Engineer: The target is an ArsR family transcriptional regulator from Candidatus Bathyarchaeota archaeon.

Target sequence: MNKLQEEDVLISIEDILSSRGRVRILKLLLEQEELNISAIMHKCALNYSAVVYHLGKLVEAGLVKEKRFGKIRIFKIDKNNPVNILLSRVFESLNRIDSSEYKVNDRY

Starting nanobody sequence: QVQLVESGGGLVQPGGRLRLSCAASGFTSSSYLMQWYRQSPGTERELVAAIFMSVDFIDYGDSVKGRFTISRDNAKTTVYLEMNSLKPEDTATYYCSAMEDDAEYWGRGTQVTVSS

Analyst: None of these binders has been made or tested, so all structures and outcomes are predictions.

Engineer: Numbering each chain sequentially, the first trial makes Ser31→Lys and Leu33→Gly in the binder's CDR1. Ser31 hydrogen-bonds to target Lys57 and Glu60, and Leu33 rests against target Val52 and Tyr53. Is this a better binder?

Analyst: No, it is predicted to be far poorer, with no reliable pose. Lysine may repel target Lys57, while glycine gives up hydrophobic contact.

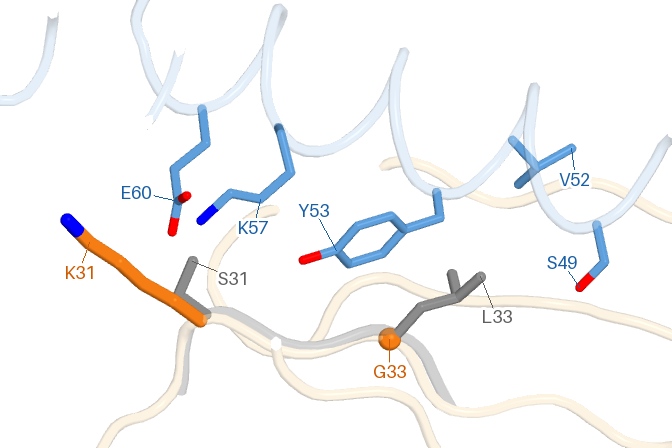
Ser31→Lys and Leu33→Gly overlaid on the earlier pose, with old side chains gray, new ones orange, and target Val52, Tyr53, Lys57 and Glu60 blue. Dashes in these pictures mark polar contacts in a single prediction; only those that persist from model to model count as bonds in the text.

Engineer: In CDR2, Phe52 touches target Tyr53, Gly56, Lys57 and Glu60, while Phe57 touches target Val52, Leu55, Gly56 and Phe75. Which way does affinity move with Phe52→Leu and Phe57→Trp?

Analyst: Sharply downward, by prediction. No clear binding position emerges. Both replacements are hydrophobic, so shape probably matters too.

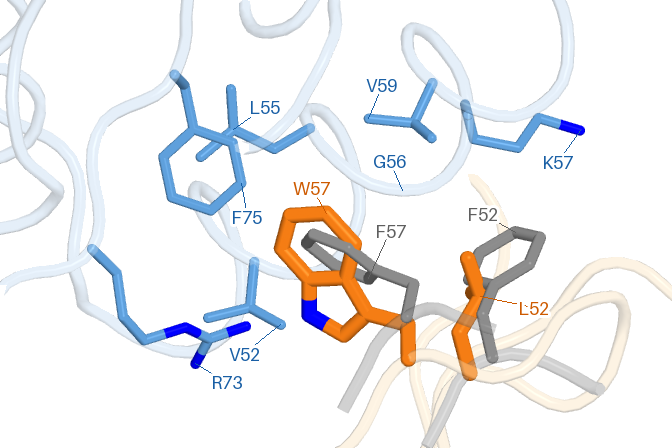
Phe52→Leu and Phe57→Trp, with target Val52, Leu55, Gly56 and Phe75.

Engineer: How do Phe57→Asn and Asp101→Val change affinity? Phe57 covers that hydrophobic patch, and CDR3's Asp101 hydrogen-bonds to target Tyr53 through both backbone and side chain.

Analyst: They are expected to lower it greatly. The pose is uncertain, but asparagine seems too polar for the patch, and valine's side chain cannot hydrogen-bond.

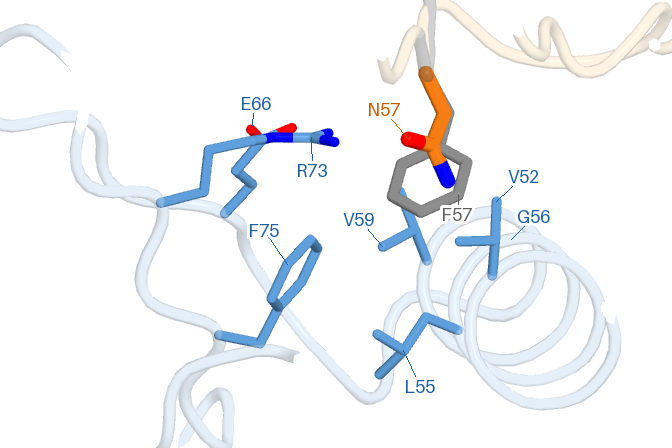
Phe57→Asn overlaid on the earlier pose, with target Val52, Leu55 and Phe75.

Engineer: What's the likely effect of Phe52→Arg and Ser54→Lys? Phe52 lies over the target helix at Gly56, and Ser54 hydrogen-bonds to target Glu60.

Analyst: A large predicted loss in binding, without a dependable pose. Positive charges might suit target Glu60, but they could also repel its neighbor Lys57.

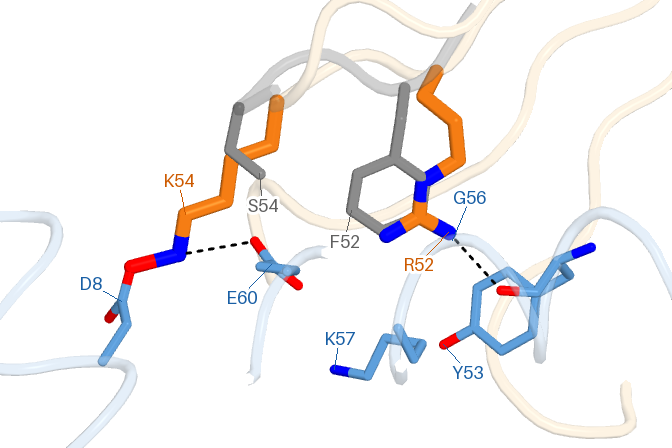
Phe52→Arg and Ser54→Lys, with target Tyr53, Lys57 and Glu60.

Engineer: Binder Leu33 and Phe57 both touch target Val52. Would Leu33→Ala with Phe57→Gly bind more weakly or more strongly?

Analyst: Far more weakly, the predictions say. The binder finds no settled position, plausibly because both edits strip away hydrophobic surface.

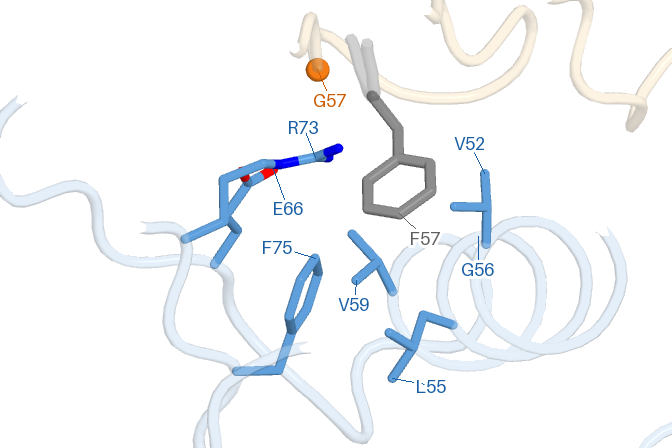
Phe57→Gly, with target Val52, Leu55 and Phe75.

Engineer: In CDR3, Glu100 only grazes target Tyr53, and Ala103 has no lasting contact. Do Glu100→Arg and Ala103→Gly make a better binder?

Analyst: Yes, a better one by prediction, and both edits enter the current lead. Arg100 lies against target Tyr53. Binder Asp101 also packs against that ring and gains a salt bridge to target Arg22, though framework Tyr37 loses its hydrogen bond to target Ser49. Arginine's long side chain may help seat the loop, but glycine's flexibility could contribute.

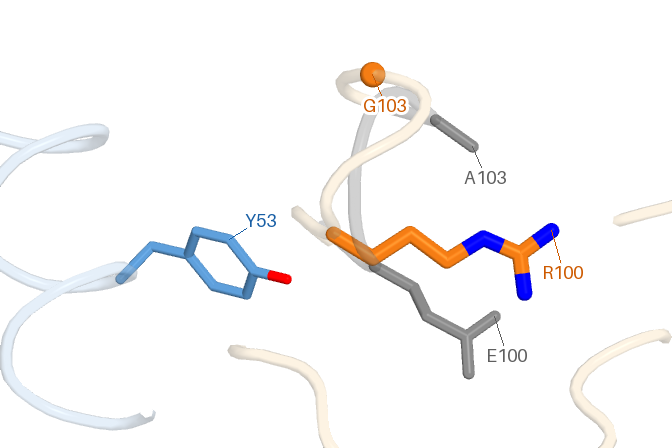
Glu100→Arg and Ala103→Gly, with target Tyr53.

Engineer: Which direction does affinity take with Ser30→Asn and Met99→Tyr? CDR1's Ser30 makes no steady contact, while CDR3's Met99 touches target Ser49, Ala50 and Tyr53.

Analyst: Upward, as modelled, so both are carried forward. Asn30 still lacks a steady partner, Tyr99 touches the same three residues, and binder Tyr37 regains its bond to target Ser49. The aromatic ring may fill this space better, although its effect is not isolated.

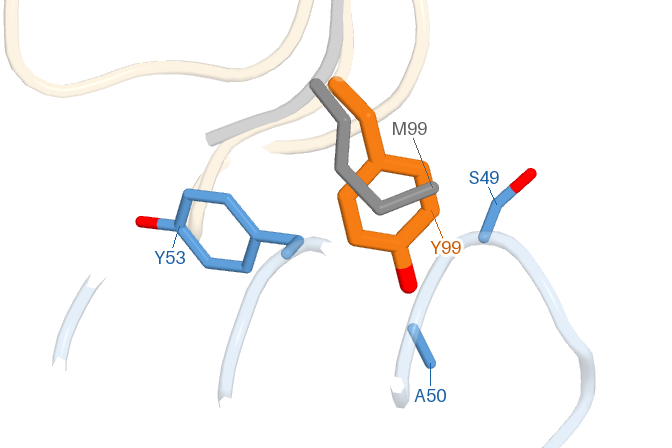
Met99→Tyr, with target Ser49, Ala50 and Tyr53.

Engineer: How do Tyr99→Pro and Asp101→Glu affect affinity? Tyr99 has those three contacts, and Asp101 holds target Arg22 and Tyr53 while sitting near the target's like-charged Asp15.

Analyst: They lower predicted affinity steeply. Pro99 loses target Ala50. Glu101 keeps the salt bridge and avoids target Asp15, but loses the backbone hydrogen bond to target Tyr53, and binder Arg100 slips off that ring. The loop probably fits less well.

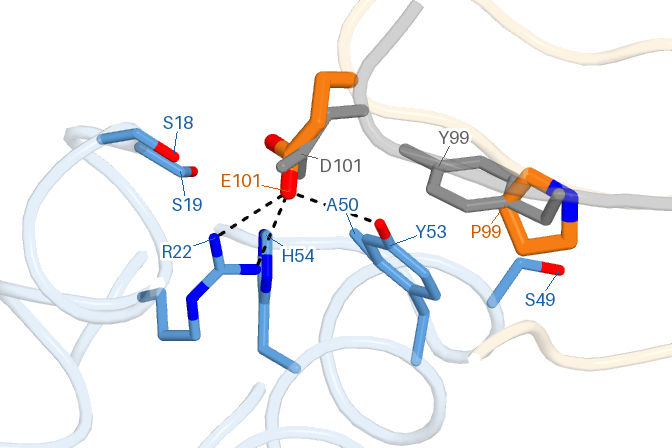
Tyr99→Pro and Asp101→Glu, with target Arg22, Ser49, Ala50 and Tyr53.

Engineer: What should I expect from Phe52→Thr and Ser54→His? Phe52 now covers target Tyr53, Gly56 and Lys57, and Ser54 bonds to target Glu60.

Analyst: A loss in computed binding. Thr52 only brushes target Val52, while His54 takes over the phenylalanine's contacts and hydrogen-bonds to the backbone of target Lys57. That may partly compensate, but the bond to target Glu60 goes, as does binder Leu33's contact with target Tyr53.

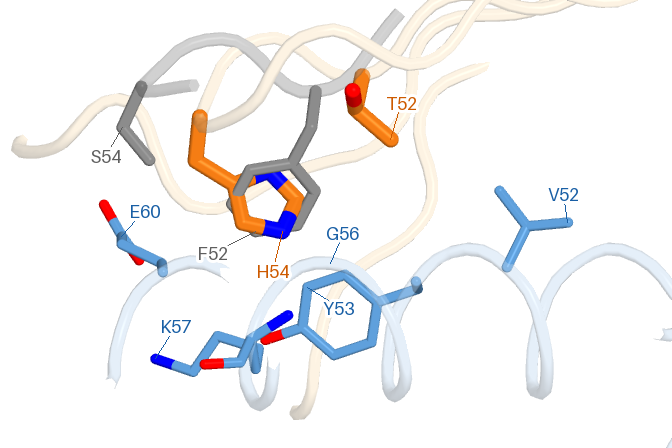
Phe52→Thr and Ser54→His, with target Tyr53, Gly56, Lys57 and Glu60.

Engineer: Would Tyr99→Gly with Glu104→Ser be weaker or stronger than the current lead? Tyr99 spans target Ser49, Ala50 and Tyr53, and Glu104 scarcely reaches that serine.

Analyst: Much weaker, by prediction. Gly99 hardly meets target Tyr53, and Ser104 has no stable contact. Losing the ring is the likelier cause.

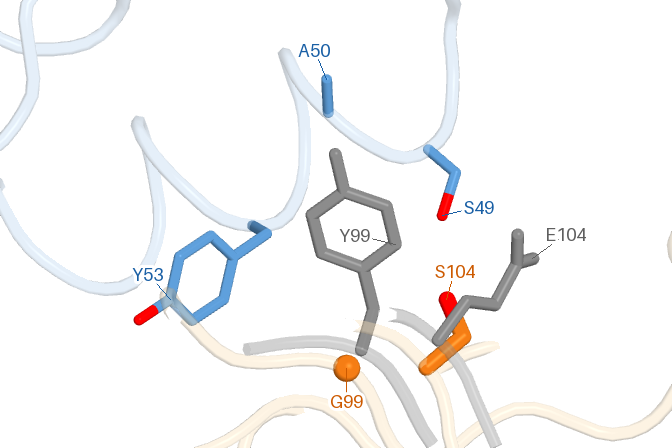
Tyr99→Gly and Glu104→Ser, with target Ser49, Ala50 and Tyr53.

Engineer: CDR1's Gln35 hydrogen-bonds to target Ser49, and Phe57 still covers the hydrophobic patch. Do Gln35→Phe and Phe57→Trp improve the binder?

Analyst: No, it is modelled as far poorer. Phe35 touches target Tyr48 and Ser49 but cannot make the hydrogen bond. Trp57 keeps target Val52 and Phe75 yet loses Leu55 and Gly56, suggesting that the larger ring fits awkwardly.

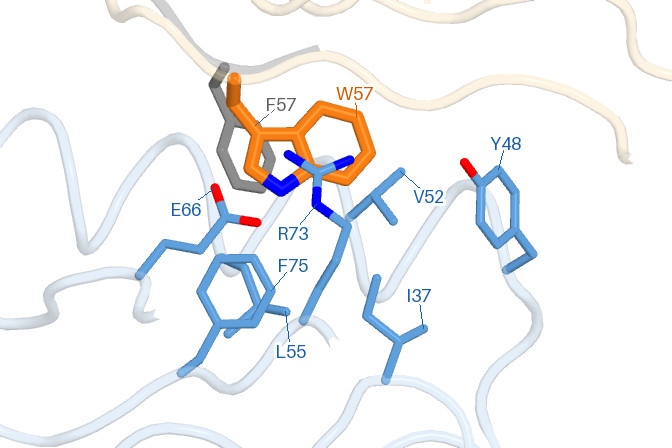
Phe57→Trp, with target Val52, Leu55 and Phe75.

Engineer: Where does affinity go with Tyr99→Asn and Arg100→Leu? Both existing residues press against target Tyr53.

Analyst: Far downward in the predictions. Asn99 still touches that ring and hydrogen-bonds to target Ser49, but binder Tyr37 loses its own bond there, and Leu100 only skims the ring. The new bond apparently cannot replace the lost contacts.

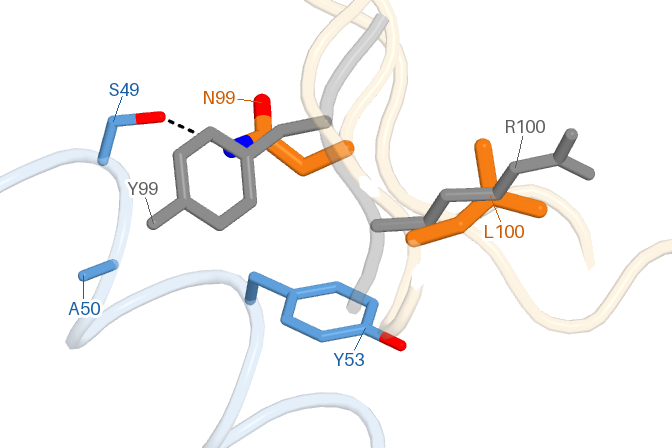
Tyr99→Asn and Arg100→Leu, with target Ser49, Ala50 and Tyr53.

Engineer: How do Phe57→Met and Asp59→Tyr change affinity? Phe57 sits on its patch, while Asp59, also in CDR2, hydrogen-bonds to target Tyr48 and forms a salt bridge with target Arg73.

Analyst: They are predicted to raise it, and both join the current lead. Met57 keeps target Leu55, Gly56 and Phe75, trading Val52 for Val59. Tyr59 lies against target Ile37, Tyr48, Val52 and Arg73. Together they cover more hydrophobic surface, which may outweigh the lost polar bonds.

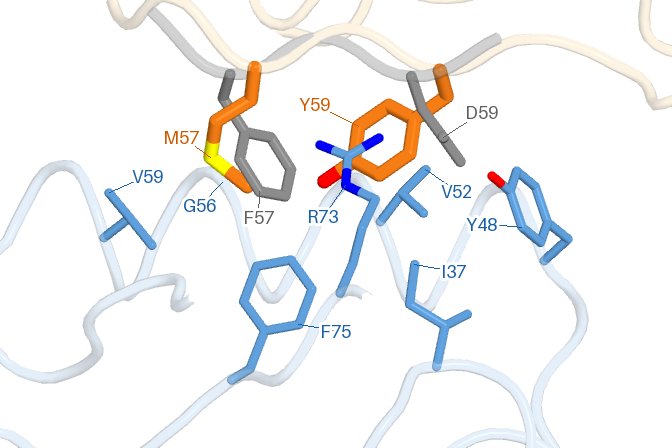
Phe57→Met and Asp59→Tyr, with target Ile37, Tyr48, Val52, Val59, Arg73 and Phe75.

Engineer: What's the likely effect of Ser31→Lys and Met57→Gly? Ser31 bonds to target Lys57 and Glu60, and Met57 has the contacts just described.

Analyst: A heavy loss in expected binding, with no trustworthy pose. Glycine presumably leaves the patch uncovered, and lysine may not fit where serine does.

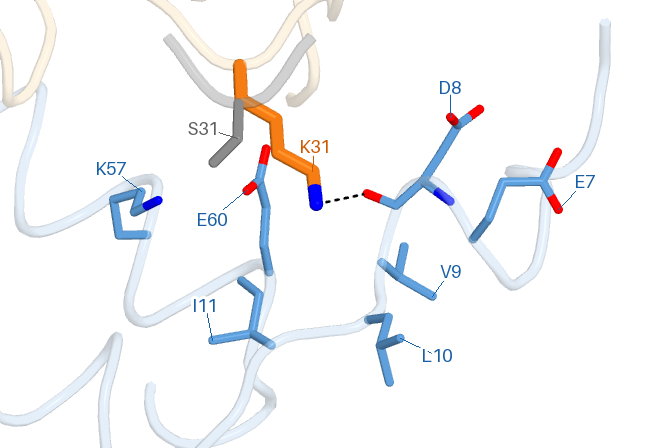
Ser31→Lys, with target Asp8, Lys57 and Glu60.

Engineer: Would Ser31→Arg with Arg100→Gln weaken or strengthen binding? Ser31 has those two hydrogen bonds, and Arg100 leans on target Tyr53.

Analyst: Weaken it greatly, as computed. The placement is too uncertain for contacts to explain this, though a long, positive side chain again replaces the serine beside target Lys57.

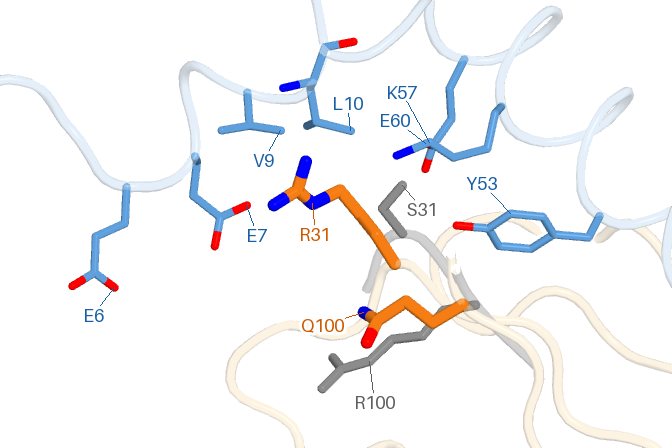
Ser31→Arg and Arg100→Gln, with target Tyr53, Lys57 and Glu60.

Engineer: Do Met57→Trp and Asp101→Tyr give a better binder? Met57 fills the hydrophobic patch, and Asp101 engages target Arg22 and Tyr53.

Analyst: No, a far poorer one is predicted, with no convincing pose. Tyrosine cannot keep the salt bridge, and either bulky ring may crowd the interface.

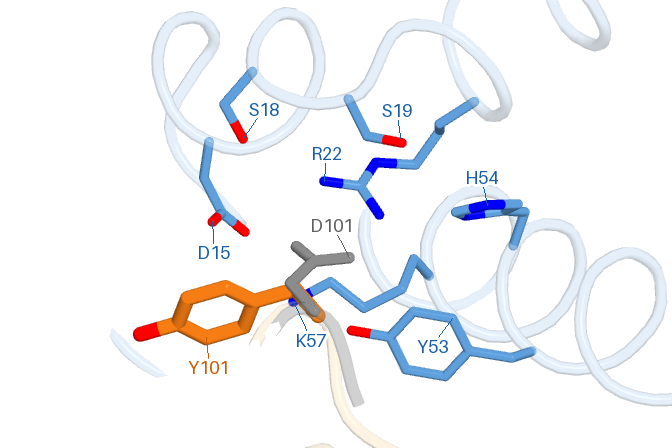
Asp101→Tyr overlaid on the earlier pose, with target Asp15, Arg22 and Tyr53.

Engineer: Which design comes out best overall?

Analyst: The one carrying Ser30→Asn, Phe57→Met, Asp59→Tyr, Met99→Tyr, Glu100→Arg and Ala103→Gly. It is predicted to be far better than the start, with a confidently modelled interface.

Final sequence: QVQLVESGGGLVQPGGRLRLSCAASGFTSNSYLMQWYRQSPGTERELVAAIFMSVDMIYYGDSVKGRFTISRDNAKTTVYLEMNSLKPEDTATYYCSAYRDDGEYWGRGTQVTVSS

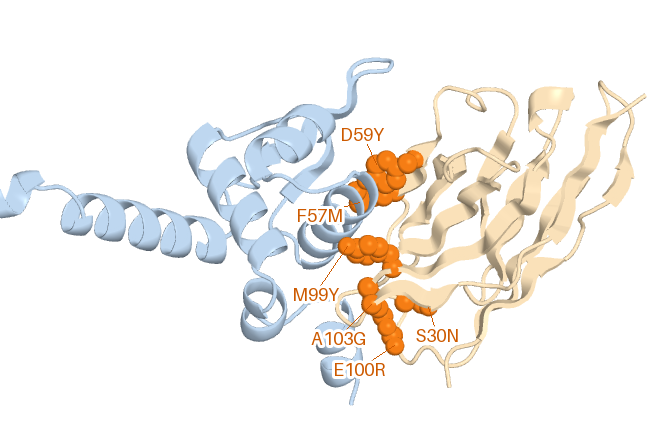
The final complex, with the target pale blue, the binder pale orange and side chains that differ from the start as orange spheres.

Engineer: What does this target want from a binder?

Analyst: The predictions favor close coverage of the target helix from Tyr48 to Glu60. Around target Tyr53, they favor the binder's aromatic Phe52 and Tyr99, hydrophobic Leu33, long Arg100 and short, acidic Asp101, which also reaches target Arg22. On the neighboring hydrophobic patch, they favor flexible Met57 paired with aromatic Tyr59. Binder Ser31 and Ser54 supply small polar partners for target Glu60, and binder Gln35 and Tyr37 hydrogen-bond to target Ser49.

Because the edits come in pairs, individual preferences remain inferences. The binder changes to avoid appear to be long positive residues at 31, shrinking 33, removing the ring at 52 or 99, tryptophan, asparagine or glycine at 57, and replacing Asp101.